# Swapping residues in an antibody against NE0719

The target is the UPF0102 protein NE0719 from Pseudomonadota: MSSAGNKGSDAEQCAAAFLQQQKLTLLEKNYRCRFGEIDLIMREDDTVVFVEVRMRSSDRFGGAAASITAAKQSRLIRTARHYLAGHEGDFPCRFDAVLISGNRENEIEWIRNAFDES

The starting design is an antibody Fv: VH: EVQLVESGGGLVQPGRSLRLSCAASGFALSKYKMHWVRQAPGKGLEWVSGIRGESDLAGYADSVKGRFIISRDNAKNSLHLQMNSLRVEDTALYYCAKEWTEEDDDDDGGTDFVFDVWGQGTTVTVSS VL: QSVLTQPPSVSGAPGQRVTISCTGSSSNVDLEDGVHWYQQLPGTAPKLLIYDYSKRRSGVPDRFSGSKSGTSASLAITGLQAEDEADYYCQSISLNRRRIVFGGGTRLTVL

The site includes a target helix bearing Arg78, Arg81 and His82, the following loop from Ala85 to Phe91, and another loop carrying Arg34 and Phe35. Numbering is sequential along each chain shown. All structures and binding effects are computed, not measured, and may be mistaken.

## Heavy-chain Lys33 to Tyr

What does an aromatic ring do at this CDR-H1 position?

The swap is computed to be strongly unfavorable. Lysine rests against target His87, and a broad, rigid ring may not fit where its flexible chain does. The variant has no reliable pose to confirm this.

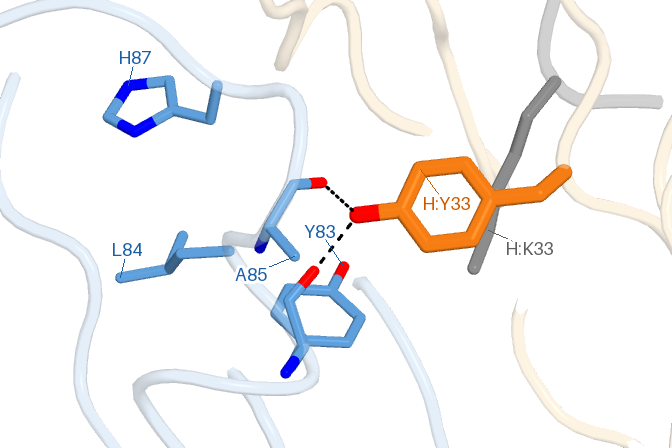
Heavy-chain Lys33 (gray) to Tyr (orange), with target Tyr83, Leu84, Ala85 and His87 in blue. The close-ups each come from a single predicted structure, whose polar contacts are dashed; only those that persist from model to model count as bonds in the text.

## Heavy-chain Leu57 to Tyr and Phe113 to Asn

How do more polar residues fare at these two positions?

The pair underperforms the starting design in silico. In CDR-H2, Leu57 touches target Arg43, Glu88 and Phe91; in CDR-H3, Phe113 covers target His82, Ala85 and His87. Hydrophobic packing may suffer, but the variant cannot be placed confidently and neither swap can be singled out.

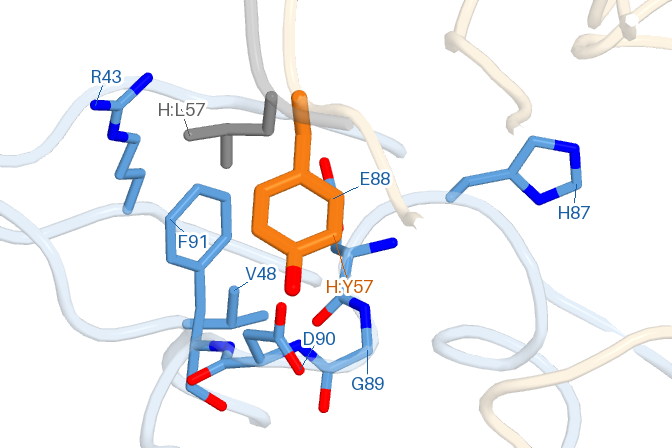
Heavy-chain Leu57 to Tyr, overlaid on the earlier pose near target Arg43, Glu88 and Phe91.

## Light-chain Asn96 to Tyr

What follows when a ring replaces this CDR-L3 amide?

Predicted binding hardly changes. Asparagine hydrogen-bonds to target Arg81, whereas tyrosine finds no lasting contact, so that bond seems dispensable. Asparagine stays.

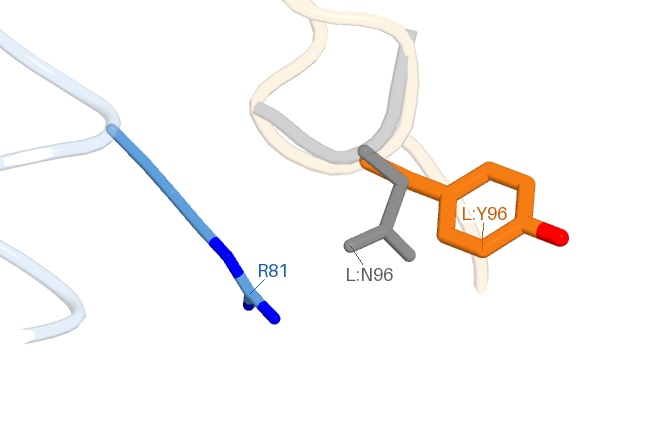
Light-chain Asn96 to Tyr beside target Arg81.

## Heavy-chain Gly59 to Gln

What happens when this CDR-H2 glycine acquires a side chain?

By the model, the variant is far less likely to bind. Glycine makes a backbone-to-backbone hydrogen bond with target His87. Glutamine probably crowds that close approach, though its own contacts are uncertain.

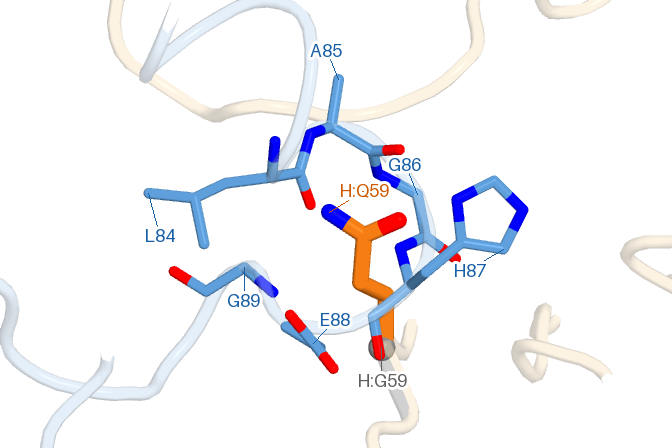
Heavy-chain Gly59 to Gln, overlaid on the earlier pose along target Leu84 through Gly89.

## Light-chain Asp33 to Asn

Does the charge at this CDR-L1 position matter?

The swap is computed to be roughly neutral and is not kept. Asparagine still touches target Phe35 but loses aspartate's contact with target His82 and salt bridge to Arg78. The charge apparently brings little net benefit.

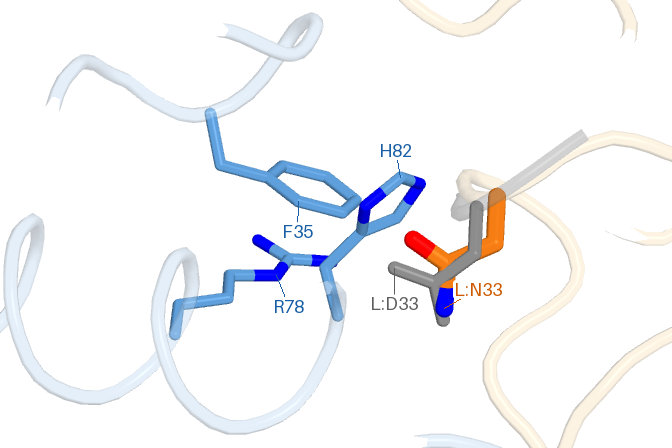
Light-chain Asp33 to Asn among target Phe35, Arg78 and His82.

## Heavy-chain Ala58 to Thr

How does a branched, polar residue do here in CDR-H2?

Threonine underperforms in silico. Alanine bonds to target His87 backbone to backbone, and branching beside the main chain could disturb that geometry. No dependable pose emerges to check this.

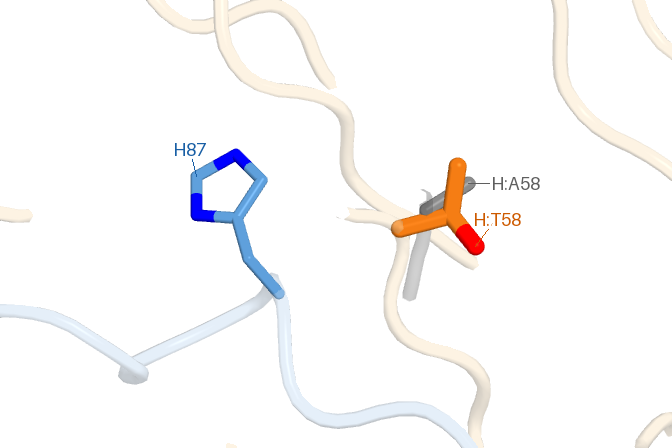
Heavy-chain Ala58 to Thr beside target His87.

## Heavy-chain Ala58 to Leu

And a larger, nonpolar residue at the same position?

Leucine is computed to be far less favorable than alanine, again without a trustworthy pose. With both replacements faring poorly, size seems the likelier obstacle to pairing with the target backbone.

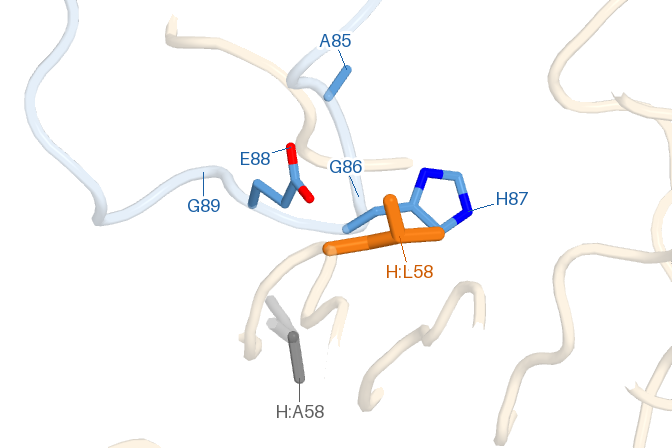
Heavy-chain Ala58 to Leu, overlaid on the earlier pose along target Ala85 through Gly89.

## Heavy-chain Leu57 to Phe and Phe113 to His

What does a different pair do at these CDR-H2 and CDR-H3 positions?

It outperforms the start in silico and becomes the best design so far. Phe57 keeps target Arg43 and Phe91, leaves Glu88, and reaches Leu27, Val48, Tyr83 and His87, a largely nonpolar surface suited to a phenyl ring. His113 gives up target His87 but stays against His82 and Ala85, adding a hydrogen bond to the His82 backbone.

Elsewhere, light-chain Ile93 meets target His82 and Ala85, while heavy-chain Asp112 stops packing against target His82 and light-chain Arg98 loses its salt bridge to target Glu117. The credit cannot be divided between the swaps.

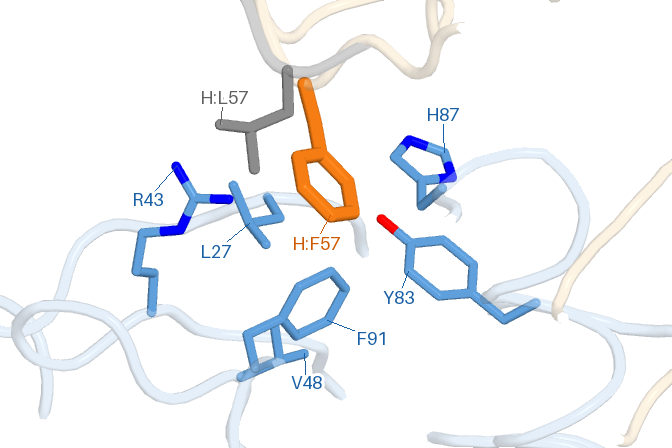
Heavy-chain Leu57 to Phe near target Leu27, Arg43, Val48 and Phe91, with the old binder overlaid on the new pose.

## Light-chain Asp33 to Ala

What if this CDR-L1 side chain shrinks to a methyl group?

The model finds binding more likely, and the swap is carried forward. Alanine retains target Phe35 and drops the salt bridge to Arg78. Since asparagine made no difference in the earlier background, a small nonpolar group beside the ring may matter more than removing charge.

Other contacts shift too: heavy-chain Ala58 and Tyr60 gain backbone hydrogen bonds to target His87 and Gly86, respectively, while light-chain Leu95 leaves target Arg78 and heavy-chain Arg52 leaves target His87.

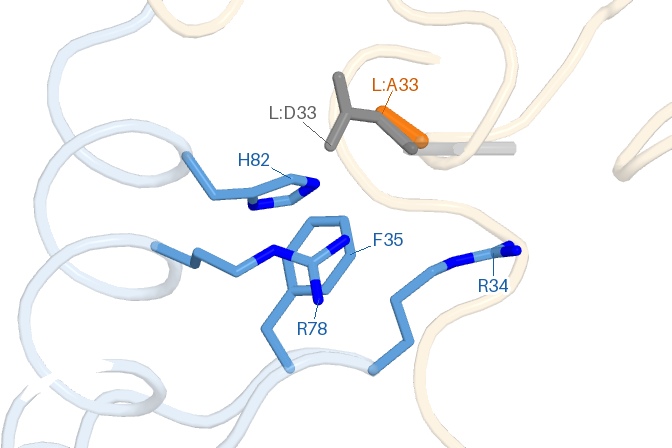
Light-chain Asp33 to Ala among target Arg34, Phe35, Arg78 and His82.

## Heavy-chain Asp108 to Glu and light-chain Asn96 to His

What comes of a longer acid in CDR-H3 and an imidazole in CDR-L3?

In silico, the pair about matches the best design so far, which stands. The acid goes from grazing target Arg32 to grazing Cys33 and Arg34. Histidine only brushes target Arg81, again suggesting that asparagine's hydrogen bond contributes little.

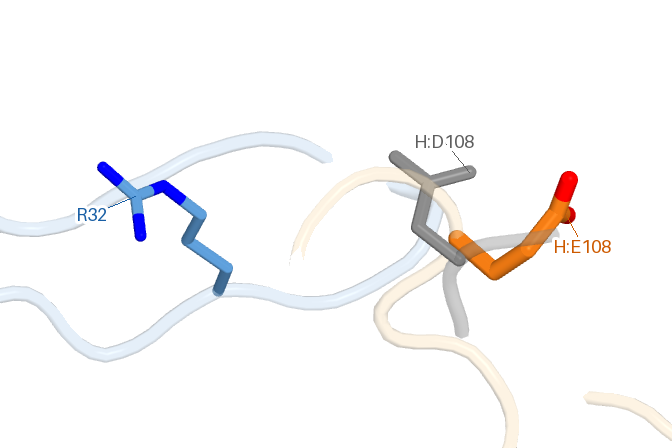
Heavy-chain Asp108 to Glu near target Arg32.

## Light-chain Arg97 to Leu

What is the effect of removing this CDR-L3 charge?

The swap is computed to be favorable and is kept. Local contacts do not explain why: arginine only skims target Glu88, and leucine has no steady partner. The effect may be indirect. At target His87, heavy-chain Lys33 and Arg52 regain packing and Ala58 returns to backbone pairing, while heavy-chain Phe57 loses target Tyr83 and His87.

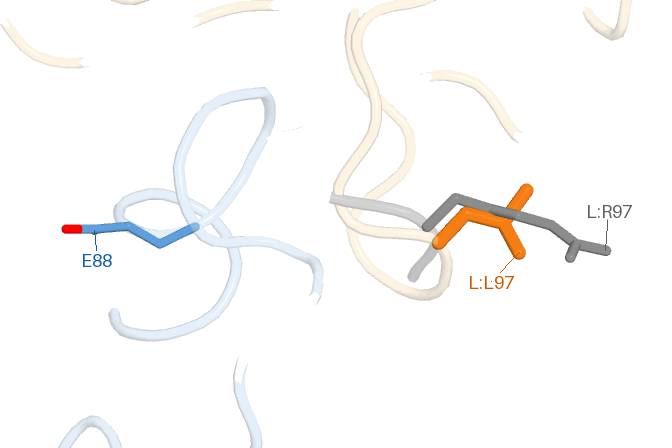
Light-chain Arg97 to Leu near target Glu88.

## Light-chain Glu32 to Trp and Ile100 to Thr

How do a bulky ring in CDR-L1 and a smaller, polar residue in CDR-L3 combine?

Together they greatly underperform the best design so far in silico. Glutamate's salt bridge to target Arg78 gives way to tryptophan's faint contact with Phe35. Threonine scarcely reaches target Gly86, which isoleucine covers. Heavy-chain Glu99 also loses its hydrogen bond to target His87, and new heavy-chain links to target Tyr83 and Arg32 apparently fail to compensate. Either swap, or both, could be responsible.

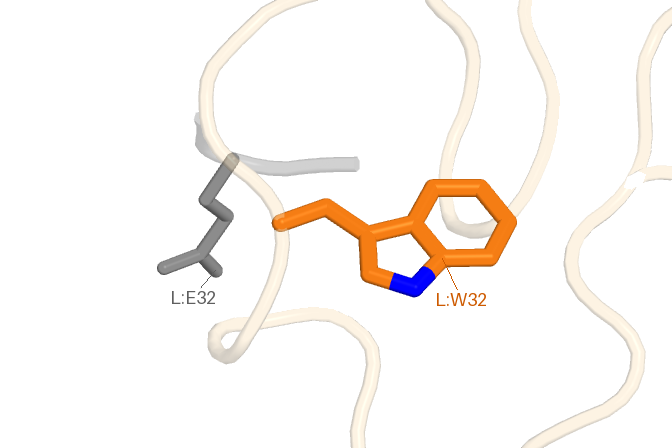
Light-chain Glu32 to Trp, with the old binder overlaid on the new pose.

## Heavy-chain Ser30 to Asn

Does trading a hydroxyl for an amide in CDR-H1 change anything?

The variant is about as likely to bind, by the model. Neither residue holds a contact with the target, and serine remains.

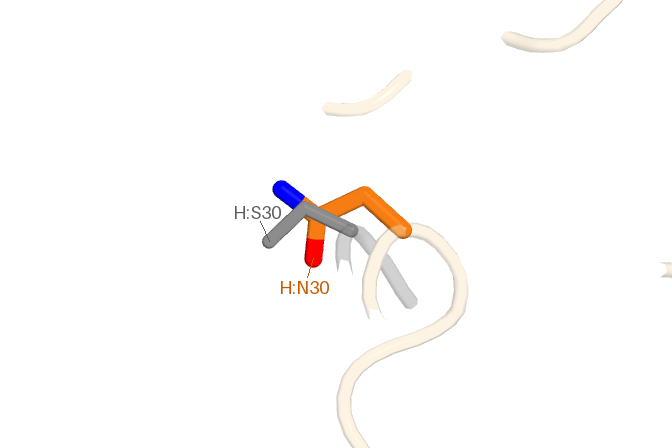
Heavy-chain Ser30 to Asn in close-up.

## Heavy-chain Glu99 to Gln and Asp108 to Thr

What results from neutralizing two CDR-H3 acids?

The computed outcome is essentially unchanged, so neither swap is adopted. Gln99 loses glutamate's hydrogen bond to target His87. Thr108, replacing an unengaged aspartate, lies against target Arg34 and pairs with its backbone, while heavy-chain Asp107 meets target Arg32. The gains and loss may cancel, or each may be small.

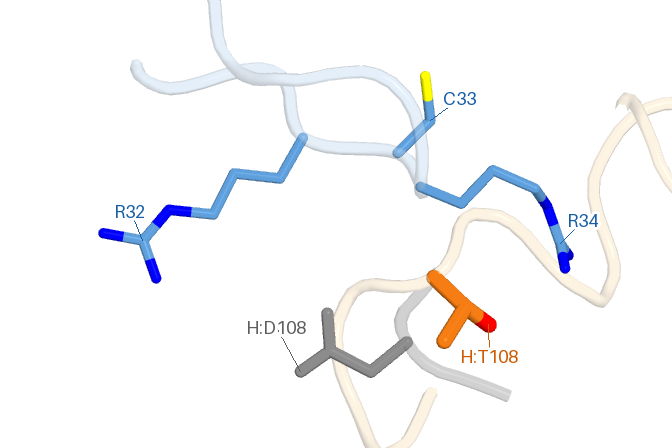
Heavy-chain Asp108 to Thr beside target Arg32, Cys33 and Arg34.

## Light-chain Leu95 to Asp

How does an acid fare in CDR-L3, near the target helix's arginines?

It is computed to be highly unfavorable. Leucine nestles against target Phe35, Arg81 and His82, and aspartate keeps none of them. Light-chain Glu32 and Asn96 also lose their respective links to target Arg78 and Arg81. Despite the nearby positive charges, this spot appears to need nonpolar bulk.

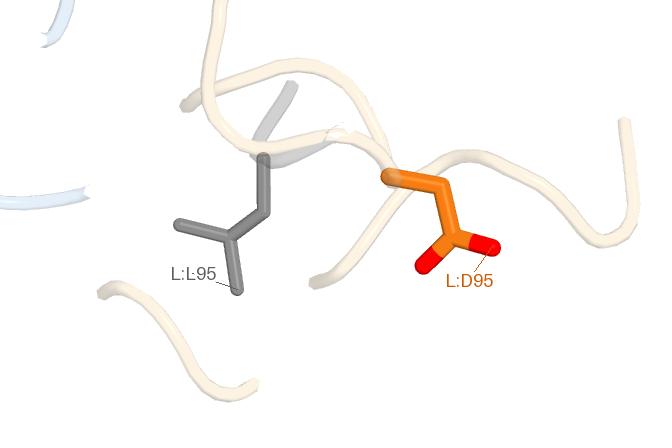
Light-chain Leu95 to Asp, with the old binder overlaid on the new pose.

## The final design and what the target wants

The best design overall carries heavy-chain Leu57 to Phe and Phe113 to His, with light-chain Asp33 to Ala and Arg97 to Leu: VH: EVQLVESGGGLVQPGRSLRLSCAASGFALSKYKMHWVRQAPGKGLEWVSGIRGESDFAGYADSVKGRFIISRDNAKNSLHLQMNSLRVEDTALYYCAKEWTEEDDDDDGGTDHVFDVWGQGTTVTVSS VL: QSVLTQPPSVSGAPGQRVTISCTGSSSNVDLEAGVHWYQQLPGTAPKLLIYDYSKRRSGVPDRFSGSKSGTSASLAITGLQAEDEADYYCQSISLNLRRIVFGGGTRLTVL

It far outperforms the start in silico, with moderate confidence in its predicted interface.

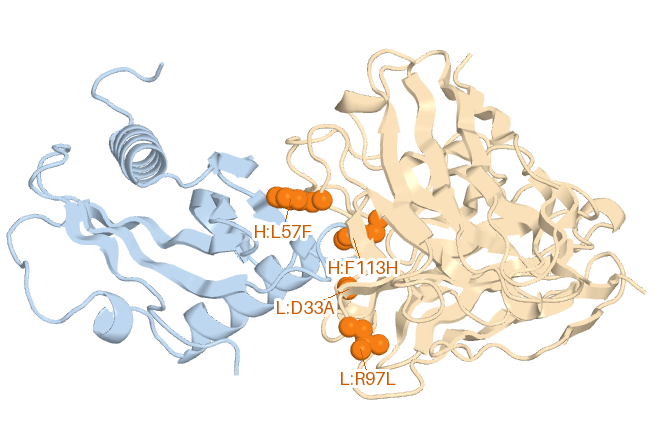
The final complex, with the target pale blue, the binder pale orange and the changed side chains as orange spheres.

The predictions favor a close fit around target Gly86 and His87, with backbone hydrogen bonds from light-chain Arg98 and the small heavy-chain Ala58 and Gly59, and flexible heavy-chain Lys33 alongside. They favor, as a pair, heavy-chain Phe57 against target Leu27 and Phe91 and heavy-chain His113, which both packs and hydrogen-bonds at target His82. Target Phe35 suits nonpolar partners, small at light-chain 33 and larger at light-chain 95. Leucine is preferred to arginine at light-chain 97, for unclear reasons.

Salt bridges surround this core, but not all seem necessary: light-chain Asp33 is expendable, whereas light-chain Glu32 and Ile100, changed only together, are safer retained. Above all, the predictions argue against added bulk at heavy-chain 33, 58 and 59, and against an acid at light-chain 95.